# Mannose-1-phosphate guanylyltransferase minibinder: what each mutation did at the interface

Target, mannose-1-phosphate guanylyltransferase (possibly one domain of it): MPCSIGWSDIGSWNALGDLAEPDAQGNRIEGEALLHDVSNCYIRSKERLIGAVGVENLFIIDTPDALLVADKSRDQDVKRIYAQLKAQGHEAHKLHRTVHRPWGTYTVLEEGPRFKIKRIEVRPGASLSLQMHHHRSEHWIVVSGMAKVINGEQEMFVRTNESTYIPAGHKHRLENPGVLDLVMIEVQSGEYMGEDDIVRFQDVYGRV

Starting binder, a 76-residue minibinder: DRDRDRDRDRVEVHNIRVRVGDITVNIRIVFVYDADDDDLIELQLFINFGDFKILLIYEQDPDDGSMRLVRVEELR

The target is an enzyme that makes GDP-mannose. The structures and outcomes below were all computed, not measured: each call on binding rests on how a predicted interface was scored.

The binder covered a mostly β-stranded face of the target. At its center, target I117, I141, V143, V183, I185 and V187 formed a greasy surface, met by binder residues such as V20, I27, I29, L45 and F49. Around that lay more polar ground. Target E110 and F115 faced binder I29 and F31, and target R114 sat near the binder loop holding D39 and L40. Target H139, N161, Y165 and S189 lay under binder strands 4 and 5. On strand 1, binder R19 formed a salt bridge with target E47. One blemish was visible: binder D64 sat close to target E191, like charge near like.

Each step below changed the best design so far, called the reference.

## Y58E

The first step replaced the strand 4 tyrosine with glutamate. It was predicted to be strongly deleterious, so the starting design remained the reference. Y58 had rested against target V187 and S189. E58 instead hydrogen-bonded to target H139 and touched Y165, while the whole binder settled differently and I27 lost target I185. The likely reason is that a charged side chain could not replace the aromatic contact with V187.

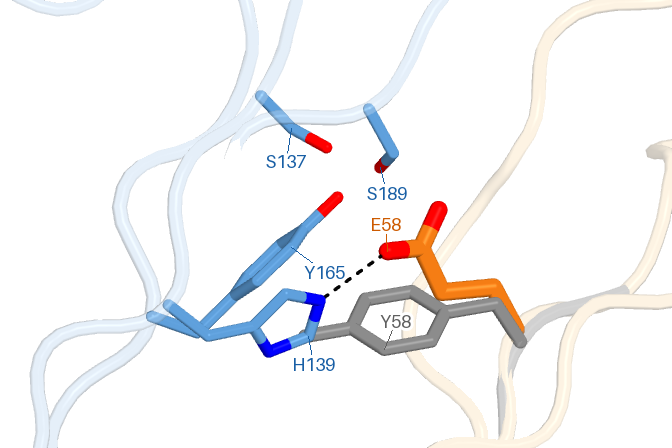
Y58E, with the old binder laid onto the new pose: old side chain gray, new one orange, and target S137, H139, Y165 and S189 blue. Only one of the repeated predictions is pictured each time, with dashes for its possible hydrogen bonds; a bond that most other predictions lack is treated as absent in the text.

## R19Q and V20L

This step changed two neighbors on strand 1. Predicted affinity fell sharply, and the reference stayed as it was. Q19 gave up the salt bridge with target E47 and made only a faint contact with target R119. L20 kept V20's contacts with target V143 and V183 and added R119. On paper that is a modest loss, so the contacts don't really explain the size of the drop, nor can it be assigned to either mutation.

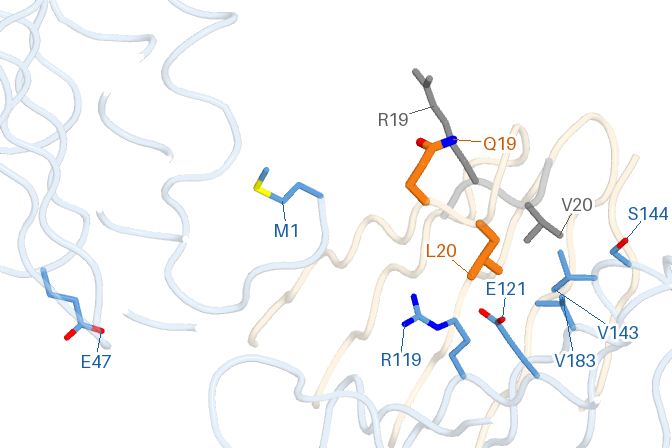
R19Q and V20L, with target M1, E47, R119, E121, V143, S144 and V183 drawn.

## I29K

Here a lysine took the place of a strand 2 isoleucine. The mutation was predicted to be strongly deleterious and was dropped. I29 had sat against target E110 and I117. With K29, the model could not place the binder reliably, so there are no new contacts to read. A plausible inference is that putting a charge against I117 cost more than the nearby acid, E110, could repay.

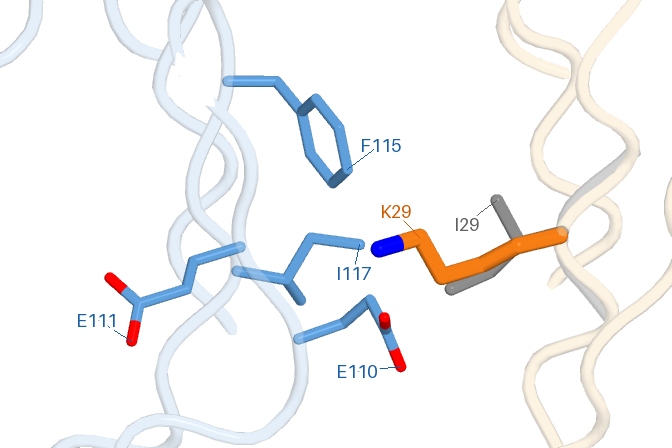
I29K, laid onto the earlier design's pose, with target E110, E111, F115 and I117 drawn.

## R19P and M67L

This pair joined a strand 1 change to one on strand 5. It was predicted to be beneficial, and the double mutant became the new reference. P19 lost the salt bridge with target E47, but its backbone hydrogen-bonded to target R119. L67 kept M67's backbone hydrogen bonds to target S189 and G190 and its contact with R114, and also reached F115. The extra greasy contact with F115 may have helped, though the two mutations were never separated. The E47 salt bridge, at least, was not essential in this pairing.

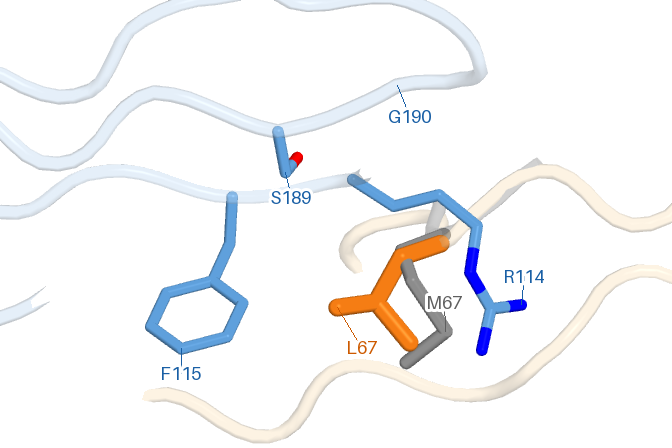
M67L, with target R114, F115, S189 and G190 drawn.

## L40E and S66M

Next came a loop leucine turned to glutamate, together with a longer side chain on strand 5. Predicted affinity fell sharply, and the reference was kept. L40 had touched target F115 while its backbone hydrogen-bonded to target R114; E40 held on to neither, and the neighboring D39 lost its salt bridge with R114. M66 kept S66's contacts with target G190 and E191 and added H135. The losses clustered around position 40, which hints at L40E as the larger problem without proving it.

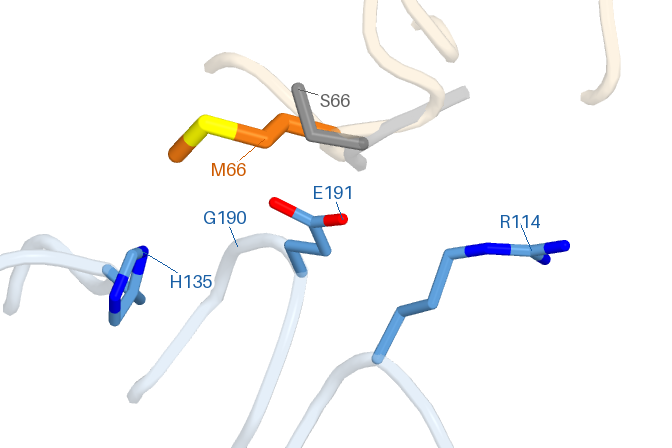
S66M, with target R114, H135, G190 and E191 drawn.

## I27L and F49Y

Two residues facing the greasy center changed here, both conservatively. Even so, the pair was predicted to be strongly deleterious and was not carried forward. L27 had only a loose hold on target I185, which I27 had packed against properly. Y49 hydrogen-bonded to target N161 and to the backbone of V143, but lost F49's contact with target I141. Weaker greasy contact at both positions is the likeliest reading, with the blame undivided.

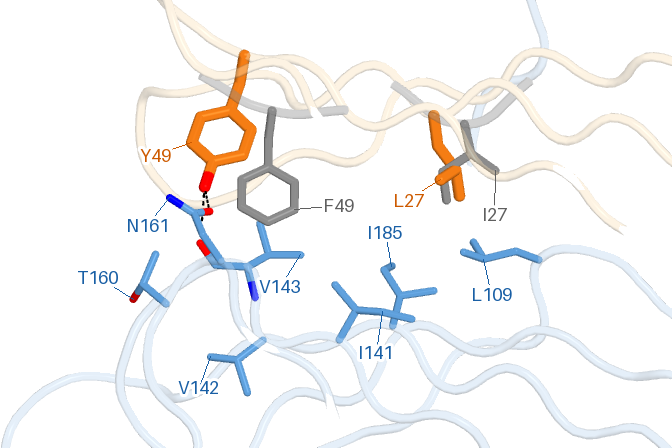
I27L and F49Y, with target L109, I141, V142, V143, T160, N161 and I185 drawn.

## I54L

This strand 4 swap exchanged one greasy side chain for another of the same size. It was predicted to be neutral, and the reference did not change. I54 had only grazed target H139 and S163, whereas L54 rested against I141. The new contact brought no predicted gain, perhaps because size and greasiness were unchanged.

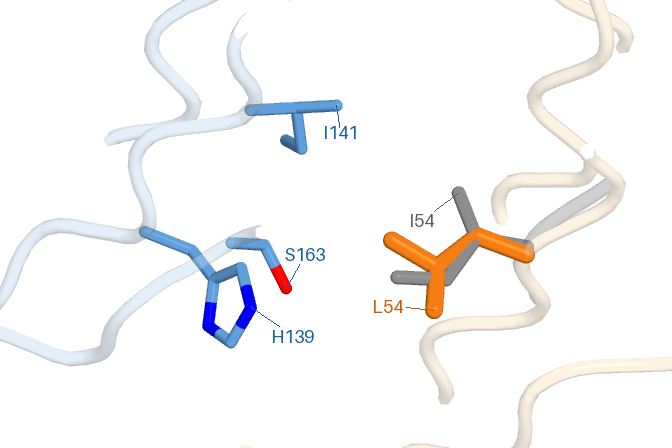
I54L, with target H139, I141 and S163 drawn.

## L45E and L67I

An acid replaced a central strand 3 leucine while L67 became isoleucine. The pair was predicted to be deleterious, and the reference stood. L45 had covered target I117 and V187; E45 kept V187 and hydrogen-bonded to H139, but lost I117. I67 kept target R114 and touched G190, yet lost F115 and the backbone hydrogen bonds to S189 and G190. The binder also shifted on the target. A charge among greasy residues probably hurt, but I67's losses could have contributed too.

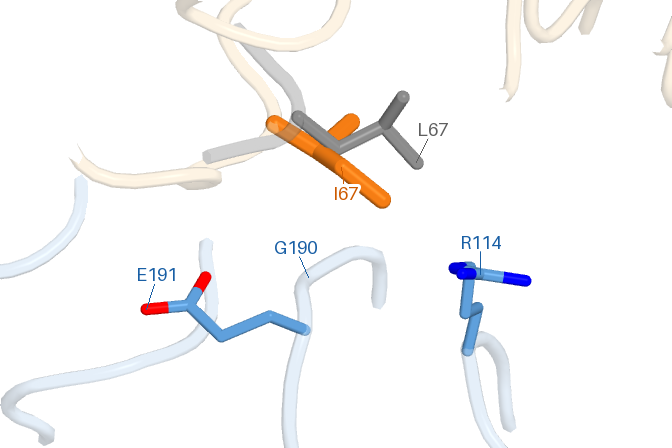
L67I, with the old binder laid onto the new pose and target R114, G190 and E191 drawn.

## I29R

Position 29 was tried again, this time with arginine. The result was another strongly deleterious prediction, and I29 stayed. As with lysine, the binder could not be placed with confidence, so the model offers no contacts to compare. Two different positively charged side chains failed here, each as a single mutation, which strengthens the inference that this spot beside target I117 needs a greasy residue.

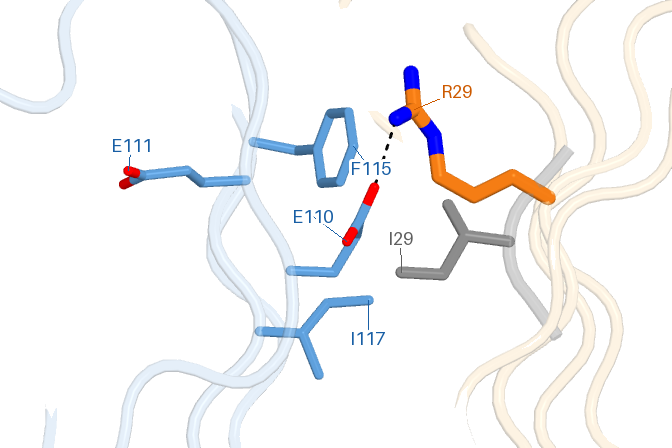
I29R, with target E110, E111, F115 and I117 drawn.

## L43Q

A polar glutamine replaced a strand 3 leucine. Predicted affinity fell sharply, and the mutation was rejected. Q43 still touched target F115, as L43 had. The losses were nearby: D39's salt bridge and L40's backbone hydrogen bond, both to target R114, and F31's contact with E110. A polar side chain probably suited F115 less well, though why the neighbors let go is not clear from the contacts.

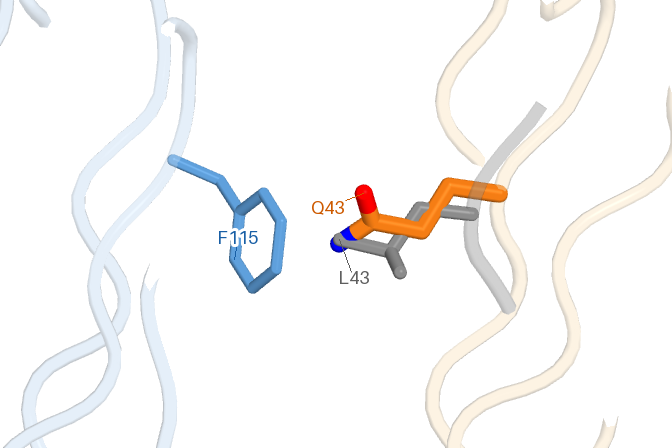
L43Q, with target F115 drawn.

## F31R and L67M

This step put an arginine on strand 2 and returned position 67 to its starting methionine. The pair was predicted to be neutral, so the reference was retained. R31 kept F31's contacts with target E110 and F115 and added a salt bridge with E110. M67 kept the backbone hydrogen bonds but lost F115, and H14 lost its hydrogen bond to E110. Gains and losses may have balanced, but the pair cannot show which mutation did what.

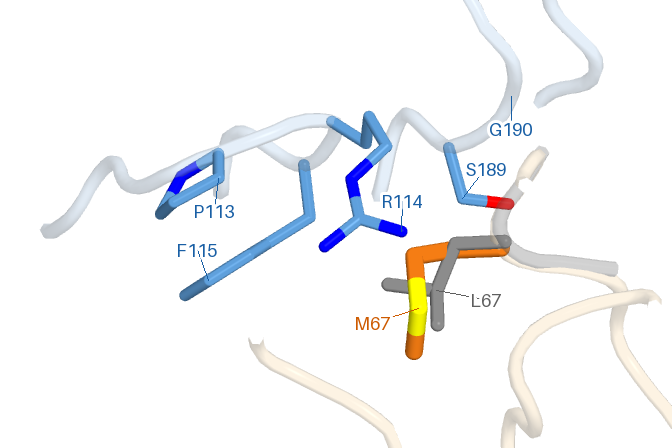
L67M, with target P113, R114, F115, S189 and G190 drawn.

## H14K

On strand 1, histidine became lysine. The mutation was predicted to be beneficial and gave a new reference, now carrying K14 with P19 and L67. H14 had hydrogen-bonded to target K94 and E110. K14 let go of K94 and formed a salt bridge with E110, while P19's backbone hydrogen bond to target R119 disappeared. The simplest inference is that a full positive charge suited the acidic E110 better, and that this outweighed the lost bond.

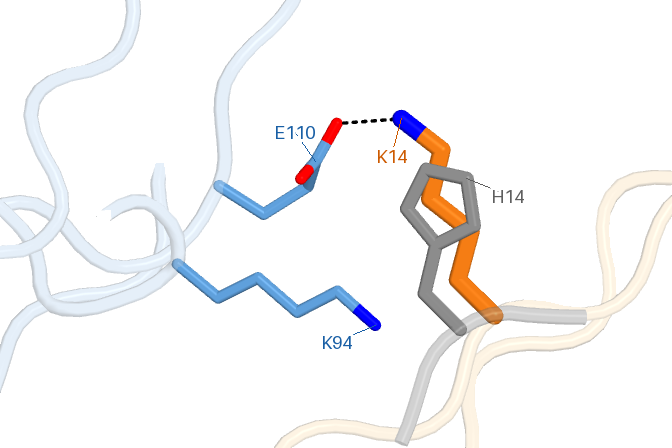
H14K, with target K94 and E110 drawn.

## L43V and L67W

One side chain was trimmed and another greatly enlarged. Together they were predicted to be strongly deleterious, and neither was kept. V43 still touched target F115. W67 held on to target R114 but lost F115 and the backbone hydrogen bonds to S189 and G190, while L40 lost both of its contacts. The bulk of tryptophan may have disturbed this edge, although V43 was present as well.

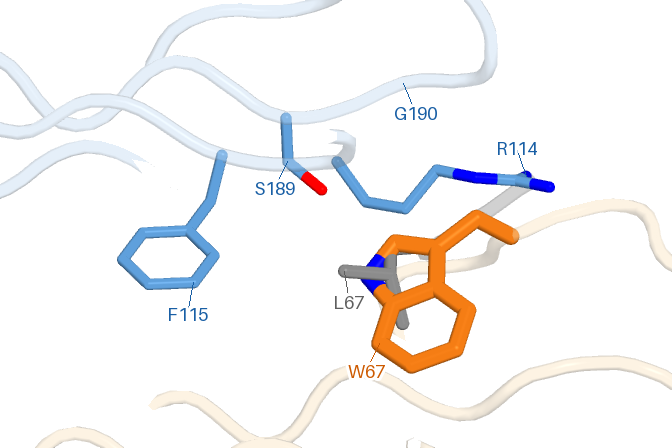
L67W, with target R114, F115, S189 and G190 drawn.

## F31T and F52E

Both mutations replaced a phenylalanine with something polar. Predicted affinity fell, and the reference held. T31 kept target F115 but lost E110; E52 still touched N161, as F52 had. Elsewhere a few contacts were gained, including I54 on target I141. Losing two aromatic surfaces is a reasonable explanation, with no way to rank them.

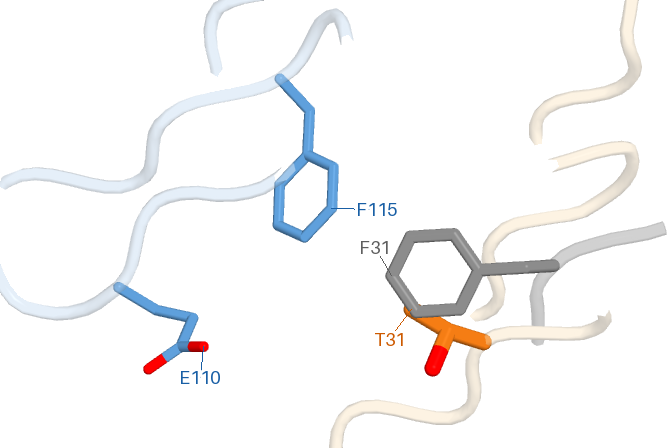
F31T, with target E110 and F115 drawn.

## R17K and L56F

A like-for-like charge swap on strand 1 accompanied a larger side chain on strand 4. The pair was predicted to be deleterious and was set aside. Neither R17 nor K17 touched the target steadily. F56 kept target H139 but traded V187 for I141, and I27 lost I185. The visible changes point toward L56F, perhaps because the bulkier ring fitted less well, but that remains an inference.

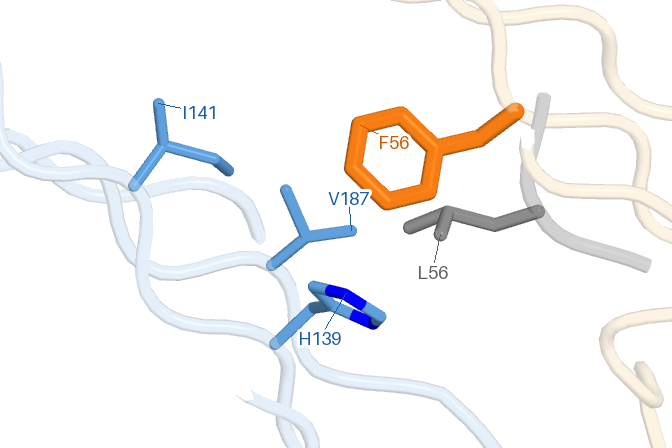
L56F, with target H139, I141 and V187 drawn.

## F31V and L56R

Position 56 came up again, now with arginine, alongside a smaller residue at 31. The prediction was strongly deleterious, and the reference was unchanged. V31 kept target F115 but not E110. R56 hydrogen-bonded to target S163, giving up H139 and V187, and L69 and V72 also lost their target contacts. A charge replacing a greasy contact is the likelier culprit, though not an isolated one.

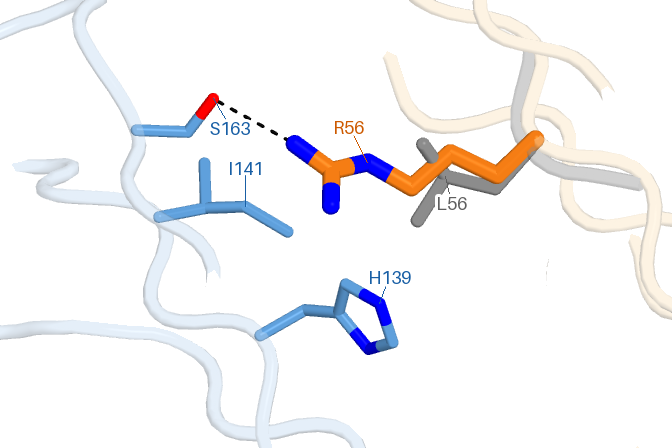
L56R, with the old binder laid onto the new pose and target H139, I141 and S163 drawn.

## L40W

The loop leucine was replaced by tryptophan, alone. Predicted affinity fell sharply, and L40 was kept. W40 lost both the contact with target F115 and the backbone hydrogen bond to R114. K14 and L67 also lost some of their hold. Since W40 is greasy too, size is the probable issue.

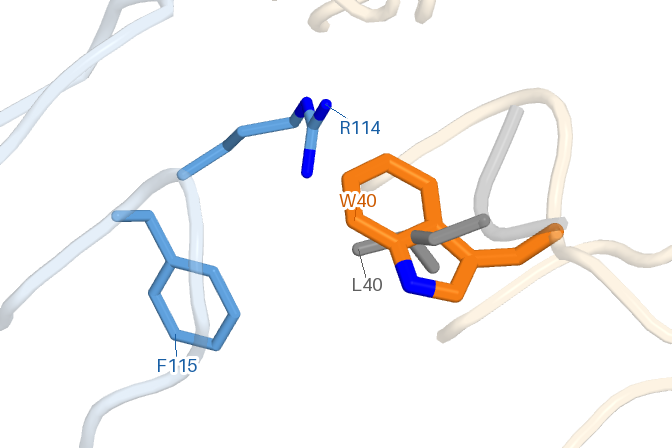
L40W, with target R114 and F115 drawn.

## The best design

The overall best was the H14K design, which differs from the start by H14K, R19P and M67L and was predicted to bind better than it.

Final binder: DRDRDRDRDRVEVKNIRVPVGDITVNIRIVFVYDADDDDLIELQLFINFGDFKILLIYEQDPDDGSLRLVRVEELR

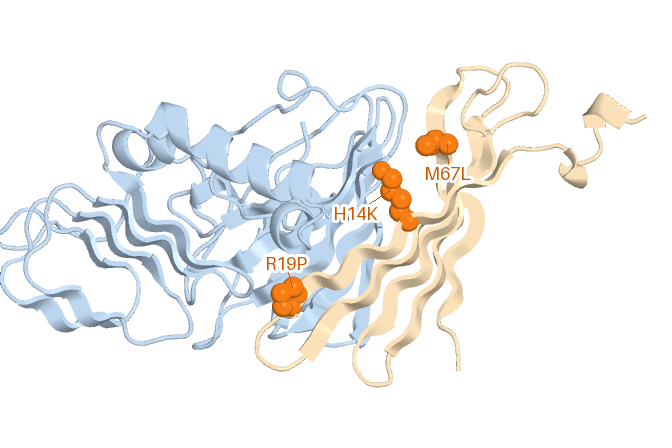
The whole final complex, target pale blue and binder pale orange, with the side chains that differ from the start as orange spheres.

## What this target wants from a binder

The predictions favor a greasy core with charge placed only at its rim. The clearest case is position 29, beside target I117, where lysine and arginine each failed alone; keep isoleucine there. Position 58 favors tyrosine over glutamate against V187 and S189. Positions 27, 45, 49 and 56 also look best with their original greasy residues, though every test of them came in a pair.

Near target F115 and R114, leucine is favored at 40 and 43. L40W and L43Q each failed alone, and L40E and L43V failed in company. At 67, leucine arrived in a beneficial pair; methionine was tolerated in a neutral one, while isoleucine and tryptophan appeared only in losing pairs.

Target E110 rewards a positive charge at position 14, the one gain isolated to a single mutation. The same charge at 29 failed, so placement matters as much as pairing. Arginine at 31 was tolerated in a pair, whereas threonine and valine there came only with losses.

Avoid acids over the greasy center, and don't count on a new hydrogen bond to pay for lost greasy contact: Y58E gained one and still fell. Position 54 accepts isoleucine or leucine equally. Binder D64, near target E191, was never varied, so replacing that acid is an open idea, not a lesson.